Single-residue changes in a minibinder against HspA

The target was 6-hydroxy-3-succinoylpyridine 3-monooxygenase HspA, from Pseudomonadota. The site combined a helical face, where hydrophobic side chains lay among charged and polar ones, with neighbouring strands and a loop. The 72-residue binder met it with two helices and the loop between them.

Target sequence: MNKKRTTIYVDGFNLYYGCLKNSPYKWLDLKSLFSNLLDPSHEIVKIKYYTAHISSRSGNNDSMLRQKYYLQAIQKYIPELEIYYGHYLIHQITAKVVNPPPDFIKVYKTEEKGSDVNLALHVLNDAWLNEYDCVVVVSNDSDLAESLRLVKSQNNKTIGLIFPNTSSKRKPSRELSQYANFIKHIRTNVLSKSLLPENIPGTGIHKPTEW

Starting binder sequence: SKEEERKKKIIKEEEDDKEVLKKIIKRGKRKVLADKDDEAEEQKQEILKFLSDAEKEYEPKIKAKFGRKLKQ

Computed backbone of the complex, before any changes:
């Protein structure tokens, strides 16, 4: 049986906050993860990863450096990977203080804009160019439902969802699930089996000490 | 005829694709415009331009795809 050419579209923000924040699994080999989640009939031909740069306003320079090393590591270690960067919007918000007074302060918040649009358009355009037989979306953004509907209407594509949340109490969006041929869940055991080497061969890139 | 029904279906599919493209772009712009920080206005305009440029990039791709299907 011929393998299905599979392209995986990863909402990096969803993945980080659903699976990786406050976990020991941030040094993640995306190719290994998806190979462990998908059955052997899939040939992973491309992984498209949608993210934004961590700005210096968002915390500290150490977080920026750790993200930089991670993105460099996966780019060099995973030949199928393409990284797409969105646009920052740095704006003021009012935040509740943990130890009042004051009850509230103004802080800068960095939000990424436009990556969801890129992901949605790439899913559609790649389907129309026949770049994949199977689309896998790693996201719980219900705004992607209309894009998946259009892919489904081609009647020649398999649609998979990988739900990027390790909590058993969280469920995939019904809006996305209605179009999926299959749904996989990221659990901590598959994460623990899907780590990059601590040292990326031939590169001088090393896992950050705090990861 | 079967051929006429095939072509009508393809034209309707093209209209559906164009409408979804517009919705994707409009939703993206709405999320940018929801921010009320006046000091972020230059950043918002850059992102709005990015979104408009994406719409201009993808409209002819839809048209080309369905033009090829109509000629088959």
């Amino acid at each position: 049986m011929n393998k299905k050419r599979t392209t995986i579209y990863v909402d990096g923000f969803n993945l980080y906050y659903g699976c990786l924040k406050n976990s020991p699994y941030k040094w993640l080999d995306l190719k290994s993860l998806f190979s462990n989640l998908l059955d052997p009939s899939h040939e992973i031909v491309k992984i498209k990863y949608y993210t934004a740069h961590i700005s210096s306003r968002s915390g500290n320079n150490d977080s920026m450096l750790r993200q930089k090393y991670y993105l460099q590591a996966i780019q060099k270690y995973i030949p199928e990977l393409e990284i797409y960067y969105g646009h920052y919007l740095i704006h003021q918000i009012t935040a509740k203080v943990v130890n009042p007074p004051p009850d509230f302060i103004k802080v800068y918040k960095t939000e990424e804009k436009g990556s969801d649009v890129n992901l949605a358009l790439h899913v559609l355009n790649d389907a129309w160019l026949n770049e994949y037989d199977c689309v896998v979306v790693v996201s719980n953004d219900s705004d992607l439902a209309e894009s998946l509907r259009l892919v489904k209407s081609q009647n020649n594509k398999t649609i998979g969802l990988i739900f990027p949340n390790t909590s058993s109490k969280r469920k995939p969006s019904r809006e996305l699930s209605q179009y999926a041929n299959f749904i996989k869940h990221i659990r901590t055991n598959v994460l623990s089996k899907s780590l990059l080497p601590e040292n990326i061969p031939g590169t001088g890139i090393h896992k950050p000490t705090e990861w | 005829s079967k051929e006429e029904e095939r072509k009508k279906k393809i034209i309707k599919e093209e209209e559906d694709d164009k409408e979804v493209l517009k919705k994707i772009i409009k939703r993206g712009k709405r999320k940018v415009l929801a921010d009320k920080d006046d000091e972020a206005e230059e950043q918002k305009q850059e992102i709005l331009k990015f979104l408009s440029d994406a719409e201009k990039e993808y409209e002819p791709k839809i048209k080309a795809k369905f033009g090829r299907k109509l000629k088959q």

Nothing was measured in the laboratory: all structures and outcomes were predicted by a computational model. Each step made one change to the parent, the best design up to that point, and was judged against it.

1. I47T changed a residue in binder helix 2 that rested against target His87 and Lys113. The variant was far less likely to bind, by the model, and was dropped. It could not be placed on the target with confidence. The smaller, more polar threonine probably could not replace isoleucine's hydrophobic contact with the strands.

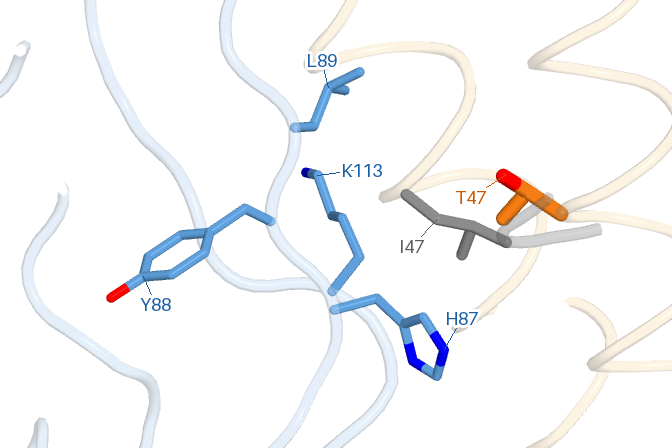
I47T laid onto the parent's pose, with the old side chain gray, the new one orange, and target His87, Tyr88, Leu89 and Lys113 blue. Throughout, dashed lines are the polar contacts of just the one model drawn; the description keeps to bonds found in a majority of the models.

2. F50W enlarged a helix 2 ring that touched target His87 and Gly114. The variant outperformed the parent in silico and replaced it. Trp50 lay against target Gly114, Val117 and Asn118, and binder Lys61 gained contact with target Trp128. A ring bearing a polar NH may suit this partly polar patch better than a purely hydrocarbon one.

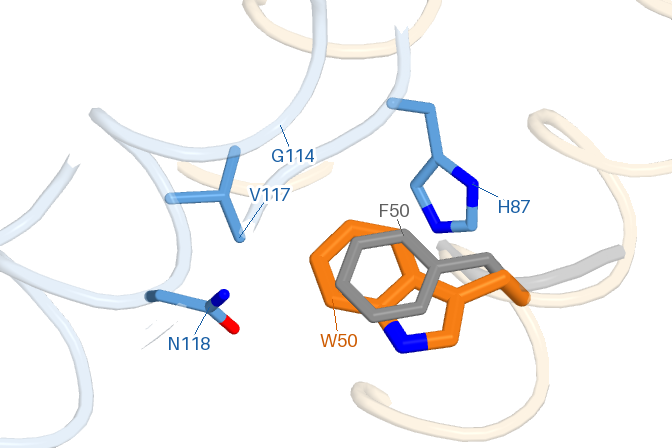
F50W with target His87, Gly114, Val117 and Asn118.

3. K61Y replaced the helix 2 lysine that now touched target Trp128. The change was predicted to be deleterious, so lysine stayed. Tyr61 met target Leu129 instead, binder Tyr58 reached Trp128, and binder Asp37 lost its hydrogen bond to the backbone of target Gln92. That distant loss suggests the ring shifted the binder's seating.

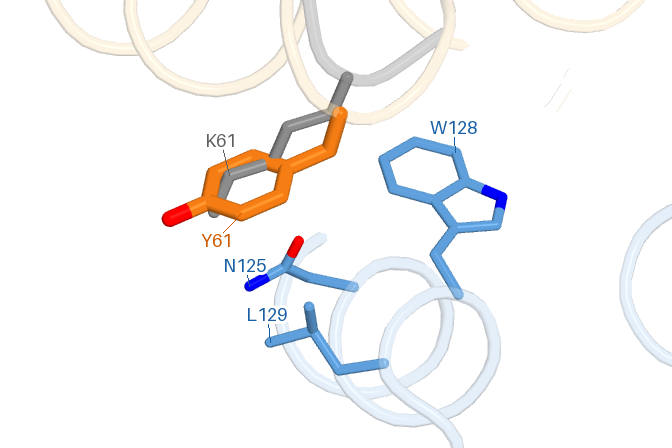
K61Y with target Asn125, Trp128 and Leu129.

4. Y58W altered a helix 2 tyrosine lying on target Leu121 and Asn125. This variant underperformed in silico by a wide margin and was discarded. Trp58 kept the same partners, while target Trp128 gained contact with binder Asp17 and lost it with Lys61. These differences hardly explain so large a drop, though the indole may have been too bulky.

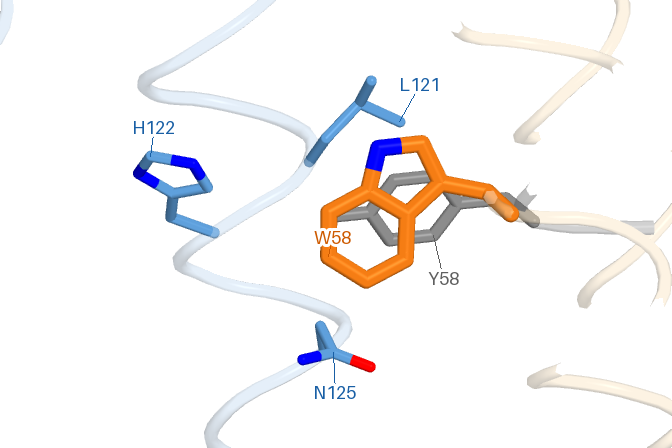
Y58W beside target Leu121, His122 and Asn125.

5. I25F changed a helix 1 residue that only grazed target Val117 and Leu121. The predicted effect was neutral, and isoleucine was retained. Phe25 made fuller contact with both, perhaps adding little because binder Ile24 already covered them.

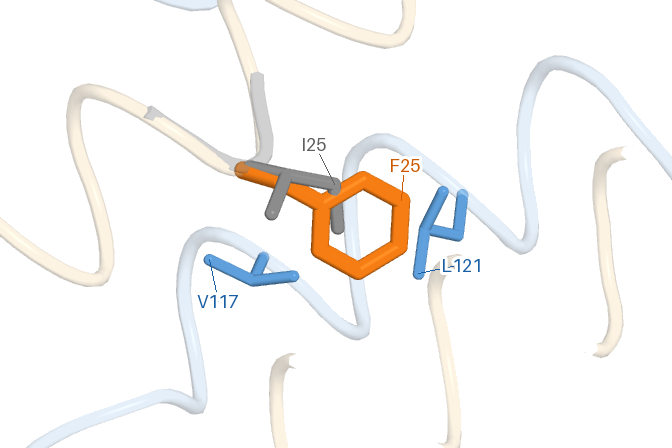
I25F with target Val117 and Leu121.

6. D35V replaced a loop aspartate that touched target Leu89, hydrogen-bonded to His91 and sat near the like-charged Glu111. The change was predicted to be beneficial and was carried forward. Val35 nestled against Leu89 and His91. Relief of charge repulsion, together with nonpolar contact, probably outweighed the lost hydrogen bond.

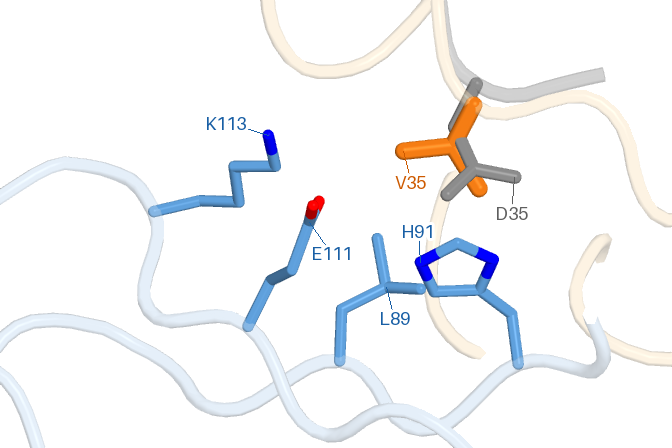
D35V with target Leu89, His91, Glu111 and Lys113.

7. D16T altered a helix 1 aspartate that formed a salt bridge with target Arg149. By the model, the variant was about as likely to bind as the parent, which was kept. Thr16 merely brushed target Arg149, Leu150 and Gln154, suggesting that the bridge had contributed little.

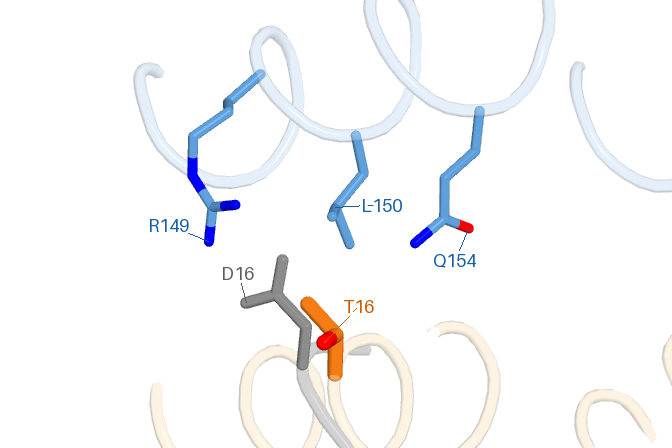
D16T near target Arg149, Leu150 and Gln154.

8. E39M changed a helix 2 glutamate in marginal contact with target Gln92. The variant underperformed in silico and was set aside. Met39 made equally little contact with Gln92, so the contacts did not explain the result.

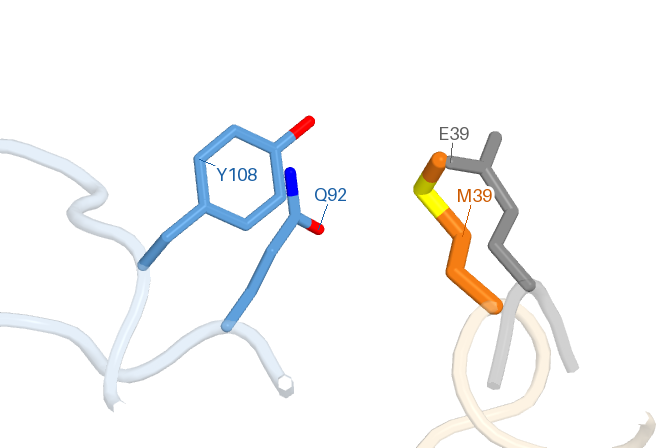
E39M with target Gln92 and Tyr108.

9. K23N shortened a helix 1 lysine that, in this parent, scarcely reached target Glu146. It was predicted to be neutral and was not adopted. Asn23 touched and hydrogen-bonded to Glu146, while binder Arg27 gained a salt bridge to Glu146 and a hydrogen bond to the backbone of target Asp143. These polar contacts may only have repaid the cost of displacing water.

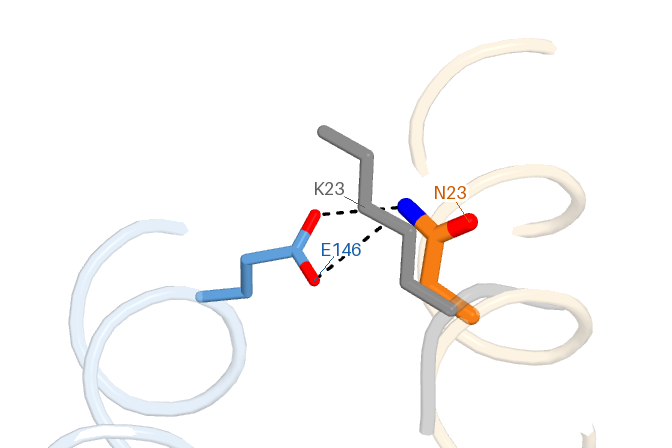
K23N beside target Glu146.

10. K65H replaced a helix 2 lysine that leaned on target Trp128. The variant was more likely to bind, by the model, and became the parent. His65 kept that contact and added a hydrogen bond to the Trp128 backbone, and binder Lys69 bonded to the backbone of target Gln154. The compact polar ring probably helped anchor this end of the helix.

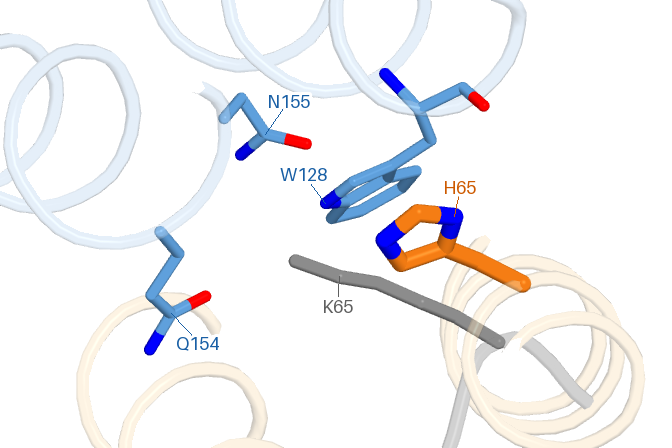
K65H with target Trp128, Gln154 and Asn155.

11. Y58F removed the hydroxyl from a ring that by now touched target Leu121, Asn125 and Trp128. The variant performed on a par with the parent in silico, and tyrosine stayed. Phe58 retained Leu121 and Asn125 but not Trp128. Taken with step 4, this suggests that ring size mattered more than the hydroxyl.

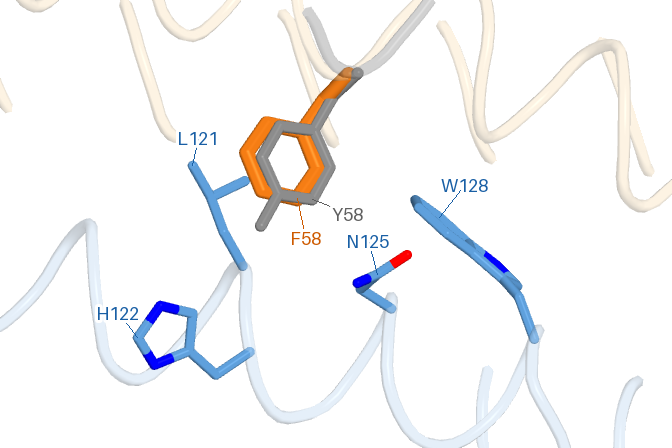
Y58F with target Leu121, His122, Asn125 and Trp128.

12. D16E lengthened the aspartate that paired with target Arg149 and touched Leu150. The prediction was neutral, leaving the parent in place. Glu16 preserved the salt bridge and hydrogen-bonded to target Gln154. As in step 7, the position appeared tolerant.

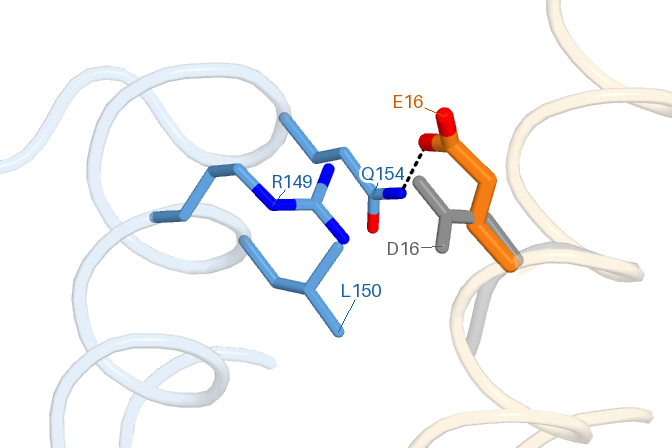
D16E with target Arg149, Leu150 and Gln154.

13. H65M replaced the histidine that lay on target Trp128 and bonded to its backbone. The change was predicted to be deleterious and was not kept. Met65 touched Trp128 without the hydrogen bond, and binder Glu13 and Asp17 lost their contacts with target Gln154. Nonpolar contact alone therefore seemed unable to match histidine.

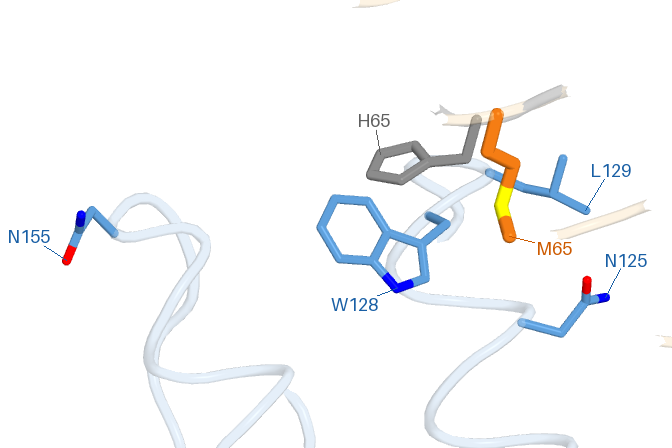
H65M with target Asn125, Trp128, Leu129 and Asn155.

14. V32D put an acid in place of a helix 1 valine that rested on target Lys113. By the model, binding became far less likely, and valine was retained. No reliable bound arrangement emerged. Despite the lysine's positive charge, valine had probably been covering its hydrocarbon stem, a poor setting for a carboxylate.

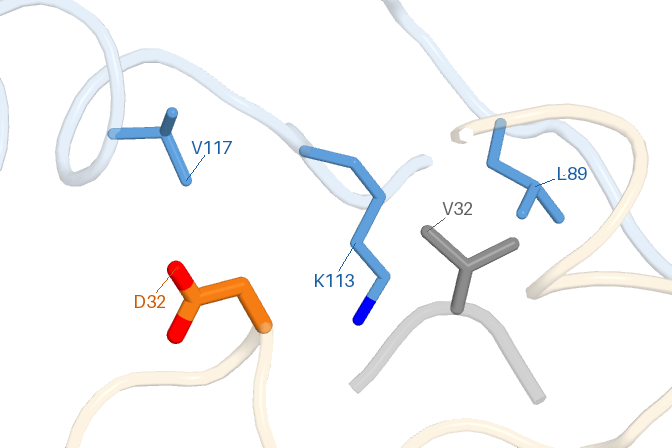
V32D laid onto the parent's pose, with target Leu89, Lys113 and Val117.

15. W50H shrank the ring that, in this parent, contacted target His87, Gly114 and Asn118. The change was predicted to be neutral, and tryptophan stayed. His50 touched only His87, so broad contact is unlikely to explain the gain in step 2. The ring NH shared by histidine and tryptophan might, although neither showed a hydrogen bond to the target.

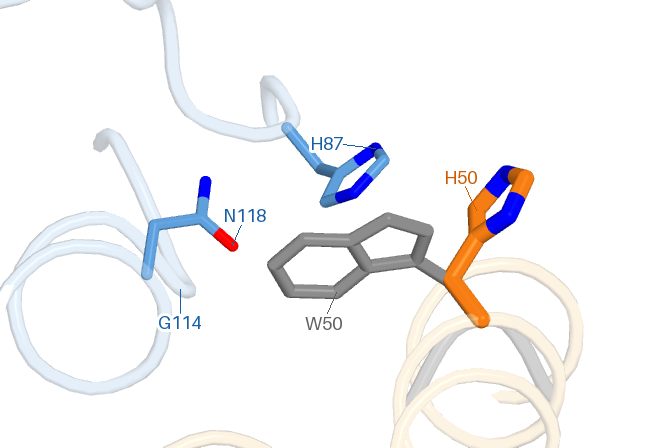
W50H with target His87, Gly114 and Asn118.

16. D17F replaced a helix 1 aspartate that hydrogen-bonded to target Trp128 and Gln154 and touched Leu150. The variant underperformed in silico and was dropped. Phe17 lay against target Leu124, Trp128 and Leu150, but the aspartate's hydrogen bonds vanished, as did that from binder Lys69 to the Gln154 backbone. The added hydrophobic contact apparently did not compensate for this polar network.

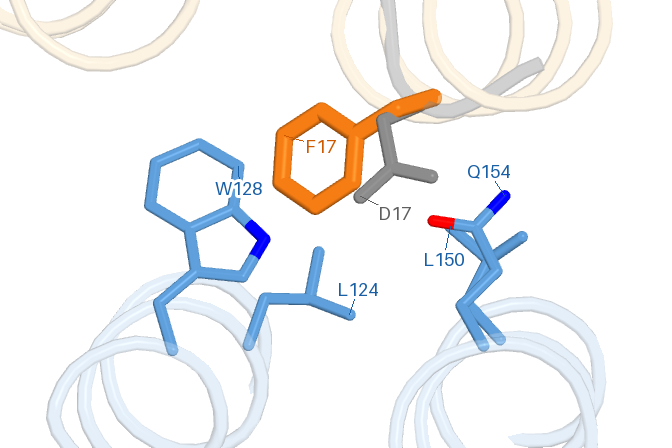
D17F with target Leu124, Trp128, Leu150 and Gln154.

The best design overall was that of step 10, carrying D35V/F50W/K65H. It was far more likely to bind than the starting design, by the model, and its interface was predicted with confidence.

Final binder sequence: SKEEERKKKIIKEEEDDKEVLKKIIKRGKRKVLAVKDDEAEEQKQEILKWLSDAEKEYEPKIKAHFGRKLKQ

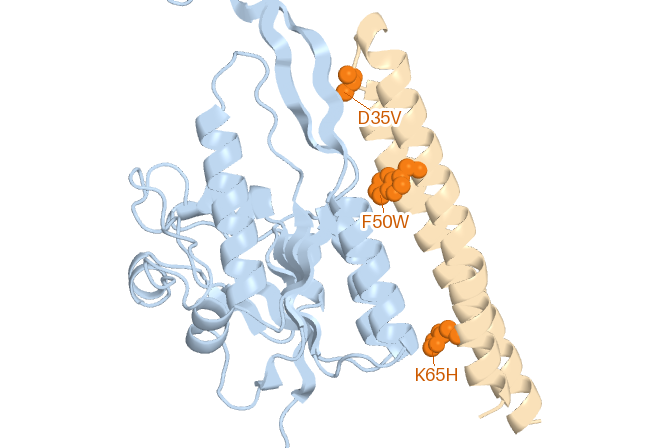
The final complex, with the target pale blue, the binder pale orange and the side chains of D35V/F50W/K65H as orange spheres.

Along the target's strands, the predictions favored branched, nonpolar binder side chains: Val32 on Lys113, Ile47 on His87, Leu89 and Lys113, and Val35 on Leu89 and His91. Toward the helical face, they favored tryptophan or histidine at binder position 50, and tyrosine or phenylalanine at 58, over target Leu121 and Asn125. Around target Trp128 and Gln154, they favored side chains able to form hydrogen bonds, namely binder Asp17 and His65. Binder Val20, Ile24 and Leu51 supplied further hydrophobic contact, and Arg27 and Lys31 paired with target aspartates, but none of these was varied.

The predictions argued against aspartate at binder position 32 or 35, threonine at 47 and tryptophan at 58, as well as phenylalanine at 17, tyrosine at 61 and methionine at 39 or 65. The changes tried at 16, 23 and 25 made little difference. Overall, the model favored side chains matched to the local size and polarity of the site over those that simply added contacts.